# Designing a minibinder for archaeal 6-pyruvoyl tetrahydropterin synthase

Target sequence: MQVKMDGWQAGLRFSAAHFIPSHNKCSRLHGHDYAIMVRIWGDPVDGIVVDYDDITRYVMSIIGVMDHKLLIPIRSDVIKHVCRNGVCEISYNDKKLSVAESDVCLCDTTSSSSEDLSKHISMKLAEKLKDAKNVKGLEIGVQEGPGQGAYSEVIINE

Starting binder: SRRPRLRIRANGRTYDVEVEAVTAEAYRFRRMTIVRLTIAYSVLDADGEPTDEAVQNFVLIVFDDGSVEFGEGQAIELIN

Structure prediction before any mutation:
């Protein structure tokens, strides 16, 4: 049995700025409206796989810290950052940015691509669901606009 | 007047701070209230003296029963 949430319609969305240093055009600073596509499967308990309000609160706690932020992947080999005295100094390739620390999300990822964001978010959601023994797995899609995105799957409690 | 002192965690870092200002925006989302706090603060040094000023944003999810969940990797704790 599976449950699904379409983040565009369910409001599981955030706006963020980012760049992909190795990409041609996407190496320039730009932004997206992101939506989270959620699929969770398992065995129902009292007719329920997972409460939709629980999915909503878990996802909102994960993505809420990304909303209206510049996403900086801290495990990048190319993007360097130093945050001090309320300011983050960021460099990549031949570019430098100086940004208020409050406008930055330091993401524990290697890049801010939809692929790496989907892996990151799916693993965080799996951690929140680890004690739900009836849940067997989940899939997170990160869409950068309706109809396009990357999807990552996590198996829990086989 | 005495300003609150907090231990805050965000962006993988923890600070002891003295609060300068708090603003909050809240909205209803399904069966919860999403609260976005903006805290302006001074960082406290080892002697408890205010130093550099900064701002940080926090996400709180407040449920009808009064329980609170922080945004991922975030925490706020009163220390005096």
């Amino acid at each position: 049995m599976q449950v699904k949430m379409d983040g565009w319609q369910a409001g599981l969305r955030f706006s963020a700025a980012h760049f992909i240093p190795s990409h041609n055009k996407c190496s320039r600073l730009h932004g997206h409206d992101y939506a989270i596509m959620v699929r969770i499967w398992g065995d129902p308990v009292d007719g329920i796989v997972v409460d939709y309000d629980d999915i909503t609160r878990y996802v909102m706690s994960i993505i809420g810290v990304m909303d209206h932020k510049l996403l900086i992947p801290i495990r990048s080999d190319v993007i360097k950052h130093v945050c001090r005295n309320g300011v983050c100094e960021i460099s990549y390739n031949d570019k430098k940015l100086s940004v208020a620390e409050s406008d930055v999300c330091l993401c524990d990822t290697t890049s801010s691509s939809s692929e790496d964001l989907s892996k990151h978010i799916s693993m965080k959601l799996a951690e929140k669901l680890k004690d739900a023994k009836n849940v067997k797995g989940l899939e997170i899609g990160v869409q950068e606009g309706p109809g396009q995105g990357a999807y990552s799957e996590v198996i829990i409690n086989e | 007047s005495r300003r609150p002192r907090l231990r805050i965690r965000a962006n993988g870092r923890t600070y002891d701070v003295e609060v300068e200002a708090v603003t909050a925006e809240a909205y209803r989302f399904r069966r919860m209230t999403i609260v976005r706090l903006t805290i302006a603060y001074s960082v406290l040094d080892a002697d408890g003296e205010p130093t550099d000023e900064a701002v940080q944003n926090f996400v709180l999810i407040v449920f009808d029963d009064g329980s609170v969940e922080f945004g991922e990797g975030q925490a706020i704790e009163l220390i005096n």

The target is an archaeal 6-pyruvoyl tetrahydropterin synthase. The 80-residue binder lays its strands and loops over a target helix carrying T56, R57, M60, S61, G64 and V65. Around that helix, it reaches the target's charged D67, K124 and K128, and target strands bearing C83, V104 and L106.

Every structure and binding outcome here is a computational prediction, not a measurement. Each step mutates the incumbent, meaning the best design so far, and is compared with it.

## The central helix and its flanks

Q: Binder V55 grazes target S102, and binder I61 rests on target M60 and S61. What do V55->F and I61->M do?

A: Predicted binding is much weaker, and the variant has no reliable placement on the target. A bulky ring and a more flexible chain may spoil the strand's fit, but their effects cannot be separated.

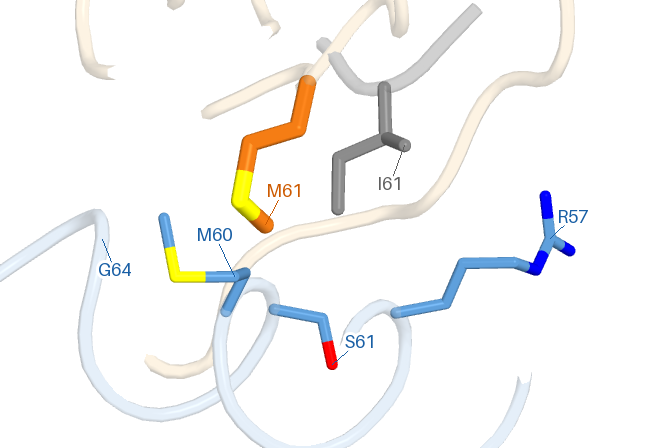
I61->M, with the old side chain gray, the new one orange, and target R57, M60, S61 and G64 blue. Throughout, dashed lines are the polar contacts of just the one model drawn; the text goes by what most predictions agree on, which may be fewer bonds.

Q: Binder R13 hydrogen-bonds to the target's C83 backbone, F29 lies against target G11, T56 and M60, and M32 meets target T56 and R57. What about R13->L, F29->Y and M32->G?

A: This step is predicted to destabilize the complex severely, leaving no dependable pose. Leucine cannot make arginine's hydrogen bond and glycine has no side chain to pack, so either loss could contribute.

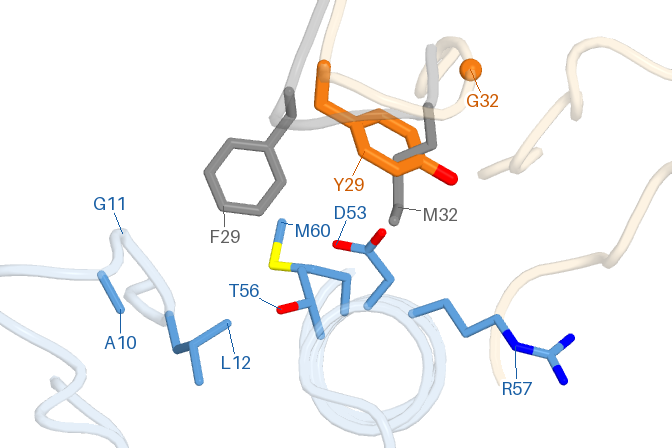
F29->Y and M32->G, overlaid on the incumbent's pose near target G11, T56, R57 and M60.

Q: Binder R30 leans on target T56, while A54 brushes target G86 and N57 skims target K69 and S102. How do R30->K, A54->V and N57->Q fare?

A: The variant is expected to be a far weaker binder. Its position is uncertain, so contacts cannot explain why such mild substitutions cost so much.

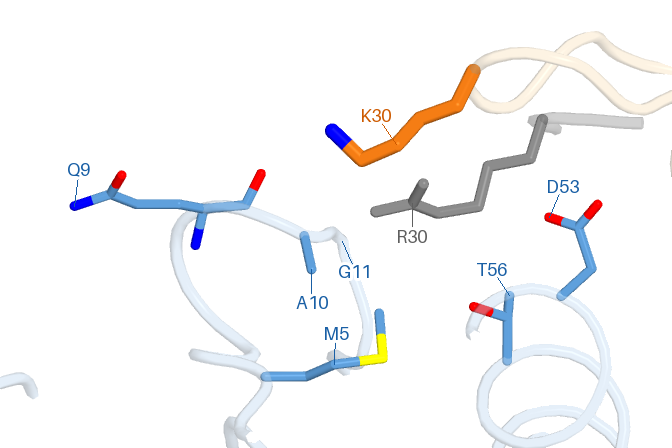
R30->K, overlaid on the incumbent's pose near target G11, D53 and T56.

Q: Binder R31 lightly touches target D53, I61 covers target M60 and S61, and E69 forms a salt bridge with target R57. What follows from R31->Q, I61->V and E69->T?

A: Predicted binding is greatly reduced, with no trustworthy pose. Losing the charge pair and shortening a packing side chain are plausible causes. The starting design remains the incumbent.

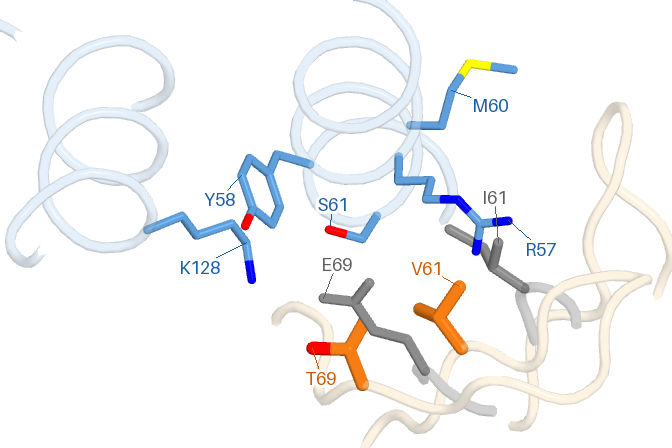
E69->T and I61->V beside target R57, M60 and S61.

## The surfaces around target L106 and M60

Q: Neither G12 nor I34 of the binder makes steady target contact. What happens with G12->Y and I34->F?

A: Predicted binding is stronger, and both mutations enter the incumbent. Y12 settles on target I74 and L106, and F34 on target M60. Binder R31 also gains a salt bridge to target D53, and N57 a hydrogen bond to target K69. The rings probably help by covering nonpolar surface, though this step isolates neither.

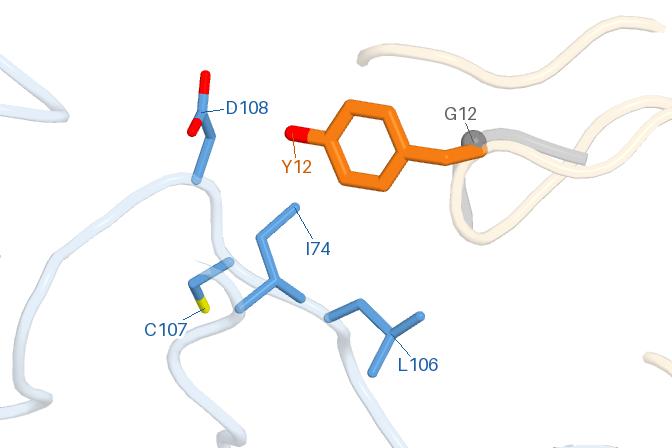
G12->Y beside target I74, L106, C107 and D108.

Q: Binder Y12 now covers target I74 and L106, and V59 sits on target G64 and V65. E72 bonds backbone to backbone with target S61 and pairs with target K124 and K128. What do Y12->G, V59->L and E72->D do?

A: Predicted binding is reduced. L59 and D72 retain those contacts, but G12 loses the nonpolar patch, a likely cost. Other losses may matter too, including binder R36's salt bridge to target D67 and I61's contact with target M60.

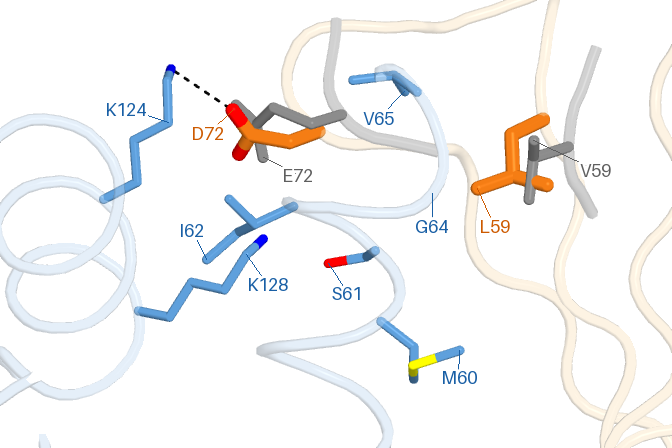
E72->D and V59->L near target S61, G64, V65, K124 and K128.

## The periphery and the loops facing the helix

Q: Binder S67 has no lasting contact with the target. What does S67->A change?

A: The mutation is predicted to be tolerated, with no clear gain, and is not kept. A67 also stays off the target. Binder R13 picks up a salt bridge to target E101, without evident benefit.

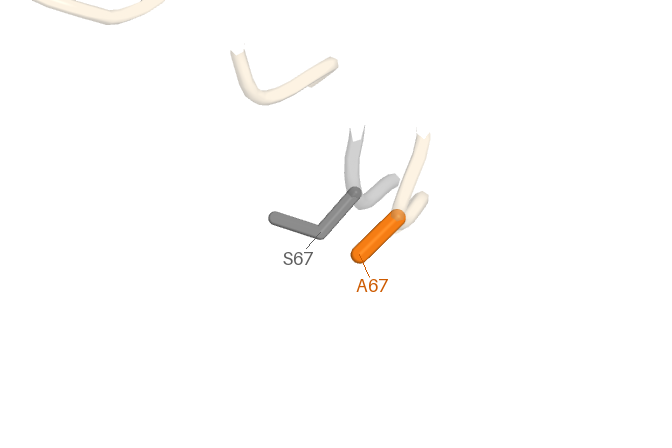
S67->A, with no target residue close enough to draw.

Q: Binder Y15 grazes target E101, Q56 grazes target E101 and S102, and F29 now lies on target A10, G11 and T56. How do Y15->N, F29->Y and Q56->I fare?

A: They are predicted to be very damaging, and no reliable pose emerges. Both variants carrying Y29 share this fate, hinting that its hydroxyl fits poorly, but each has other mutations.

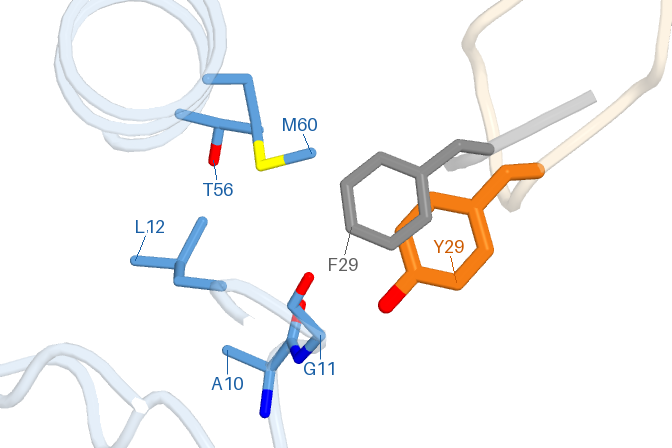
F29->Y, overlaid on the incumbent's pose near target A10, G11, T56 and M60.

Q: Binder F29 has those same neighbors, while R31 and R36 form salt bridges with target D53 and D67, respectively. What about F29->I, R31->Q and R36->Q?

A: Predicted binding is essentially unchanged, so the incumbent stays. I29 meets target T56 and M60, and both salt bridges disappear. They may be dispensable, or offset as binder R13 pairs with target E101 and R30 rests against target Y52 and D53.

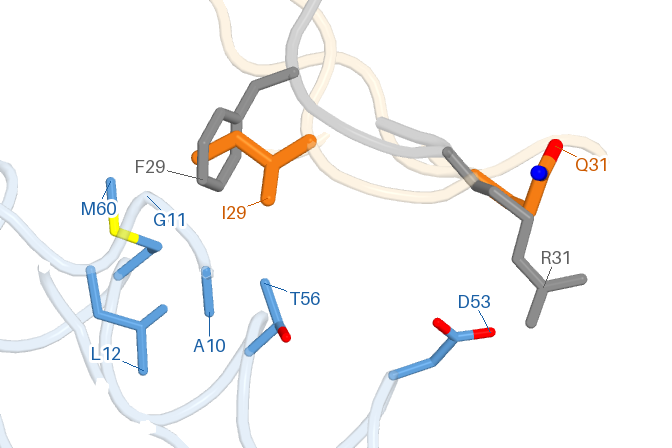
F29->I and R31->Q near target G11, D53, T56 and M60.

## Around target R57 and E101

Q: Binder I61 rests on target M60 and S61. What does I61->L do alone?

A: It is predicted to stabilize the complex and is carried forward. L61 contacts target R57 and S61, binder M32 shifts from target T56 to M60, and binder F34 reaches target G64. Leucine matches isoleucine in size but branches farther from the backbone, so the gain probably comes from shape.

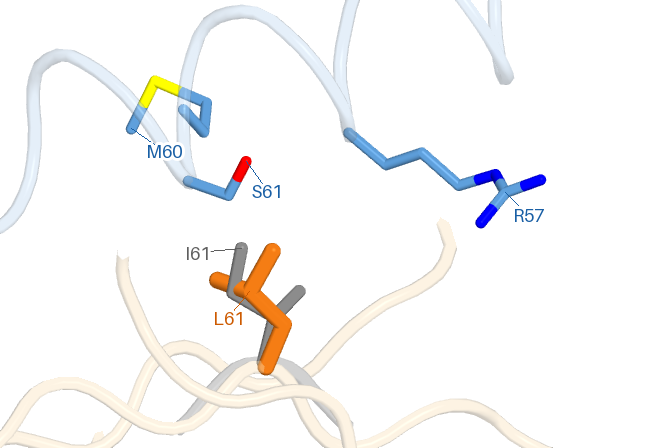
I61->L beside target R57, M60 and S61.

Q: Binder Y15 only brushes target E101, T23 has no steady partner, and M32 lies on target M60. What follows from Y15->R, T23->Q and M32->F?

A: Predicted binding is improved, and all three join the incumbent. R15 forms a salt bridge with target E101, F32 covers target T56 and R57, and Q23 stays clear. Binder V55 and N57 also settle against target S102 and K69, respectively. The charge pair and broad ring are both plausible contributors.

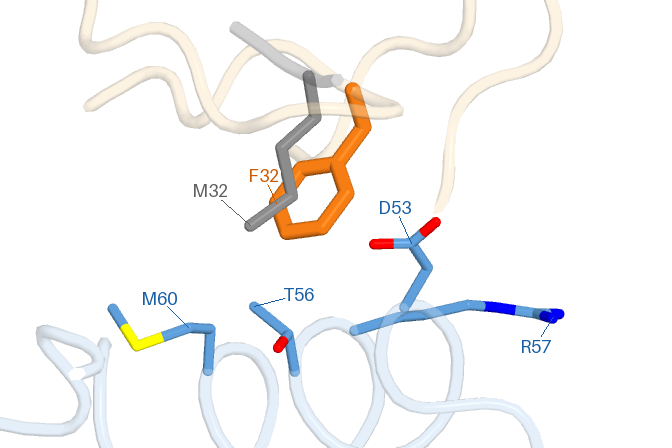
M32->F beside target D53, T56, R57 and M60.

## The helix and its charged borders

Q: Binder R15 pairs with target E101, V59 covers target G64 and V65, and E72 engages target S61, K124 and K128. What happens with R15->H, V59->N and E72->F?

A: Predicted binding is much weaker. H15 loses steady contact, and N59 trades packing for a hydrogen bond to the target's G64 backbone. F72 keeps its backbone bond and touches target K124, but cannot form salt bridges. Lost charge pairing and nonpolar contact probably add up.

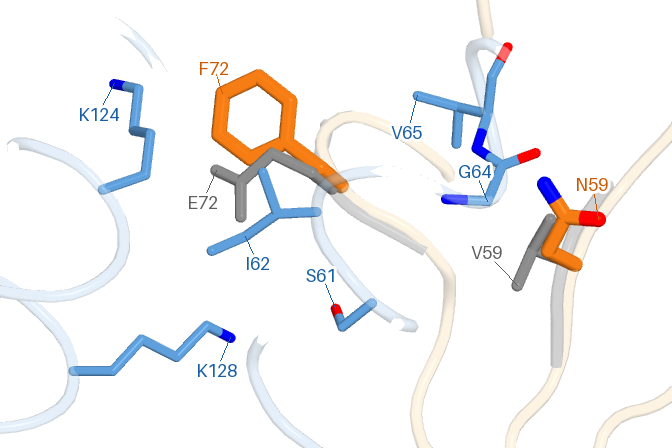
E72->F and V59->N near target S61, G64, V65, K124 and K128.

Q: Binder F32 sits on target T56 and R57, R36 pairs with target D67, and A54 skims target G86. How do F32->W, R36->Y and A54->T fare?

A: A far weaker binder is expected. W32 contacts target D53 and T56, leaving R57, while binder R31 stops packing against target D53. Y36 hydrogen-bonds to target D67, and T54 makes only glancing contacts. The larger tryptophan may disturb the loop, though the other mutations could share the blame.

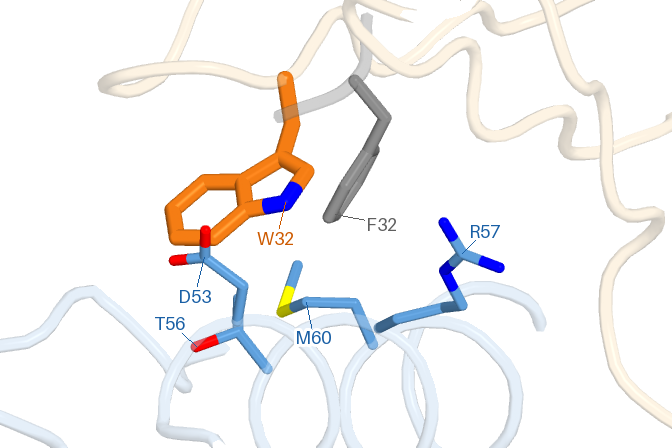
F32->W beside target D53, T56, R57 and M60.

## The target's N85 loop and nonpolar patches

Q: Binder I8 has no steady target contact, and D52 now just grazes target N85. What do I8->V and D52->E do?

A: Predicted binding stays about the same, and neither is kept. V8 remains off the target. The longer E52 reaches target N85, and binder Y12 gains a hydrogen bond to the target's D108 backbone, apparently to little effect.

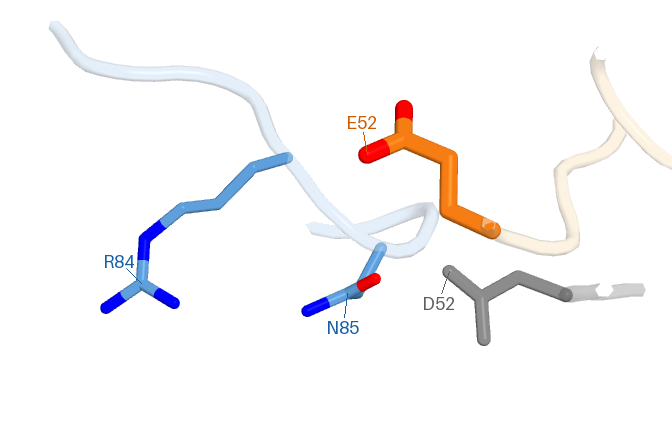
D52->E beside target R84 and N85.

Q: Binder Y12 covers target I74 and L106, F34 covers target M60 and G64, and F70 brushes target S61. What about Y12->D, F34->Y and F70->L?

A: This step is predicted to destabilize the complex. Y34 and L70 preserve the old contacts, but D12 has none that last. As with binder G12, uncovering the nonpolar patch is a likely cost. Binder V55 and N57 also lose their packing.

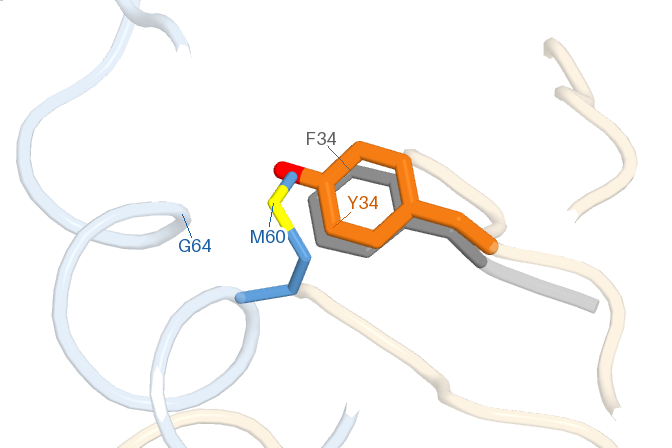
F34->Y beside target M60 and G64.

Q: With binder D52 still grazing target N85, what does D52->E do by itself?

A: Predicted binding is effectively unchanged, and the incumbent stands. E52 rests against target N85, suggesting that closer contact with this loop adds little.

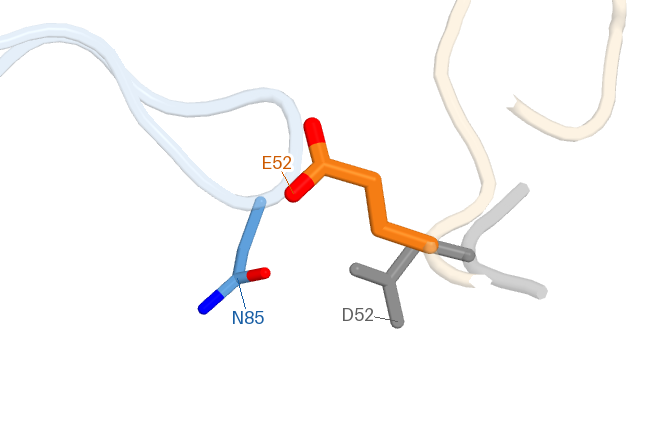
D52->E beside target N85.

Q: Binder F29 lies on target T56 and M60, L61 on target R57 and S61, and Q74 on target V65. What follows from F29->V, L61->E and Q74->T?

A: The combination is predicted to be highly damaging. V29 meets target G11 and M60, E61 retains only target R57, and T74 scarcely reaches target V65. Binder F34 and V59 lose contact with target G64 and V65, respectively. Smaller side chains and a charge among nonpolar neighbors probably loosen the fit along the helix.

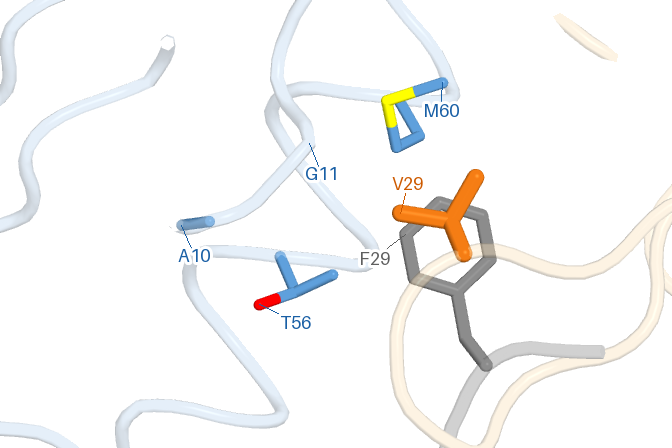
F29->V beside target A10, G11, T56 and M60.

## The whole interface

The best design carries G12->Y, Y15->R, T23->Q, M32->F, I34->F and I61->L, and its predicted binding is far stronger than the starting binder's.

Final sequence: SRRPRLRIRANYRTRDVEVEAVQAEAYRFRRFTFVRLTIAYSVLDADGEPTDEAVQNFVLLVFDDGSVEFGEGQAIELIN

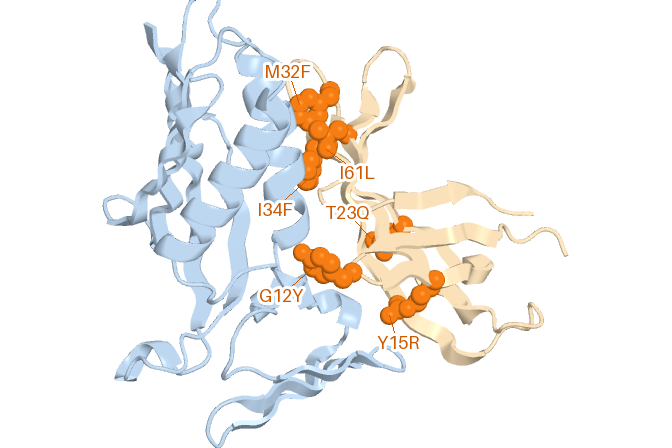
The final complex, with the target pale blue, the binder pale orange, and side chains that differ from the start as orange spheres.

The predictions favor nonpolar cover along the target helix from T56 to V65, supplied by binder F29, F32, F34, V59, L61 and F63. Leucine over isoleucine at position 61 is the only gain traced to a single mutation. They also favor a ring at binder position 12 over target I74 and L106, beside the untested N11, which hydrogen-bonds to the target backbone.

At the rim, the favored design offers complementary charges: binder R15 for target E101, E69 for target R57, and E72 for target K124 and K128. The salt bridges of binder R31 and R36 appear more negotiable, and binder positions 52 and 67 accept the mild changes tried.

The predictions argue against glycine or aspartate at binder position 12, tyrosine at 29, glycine or tryptophan at 32, asparagine at 59, glutamate at 61, and removing the negative charge at 69 or 72. Each appears only alongside other mutations, so these cautions remain inferences.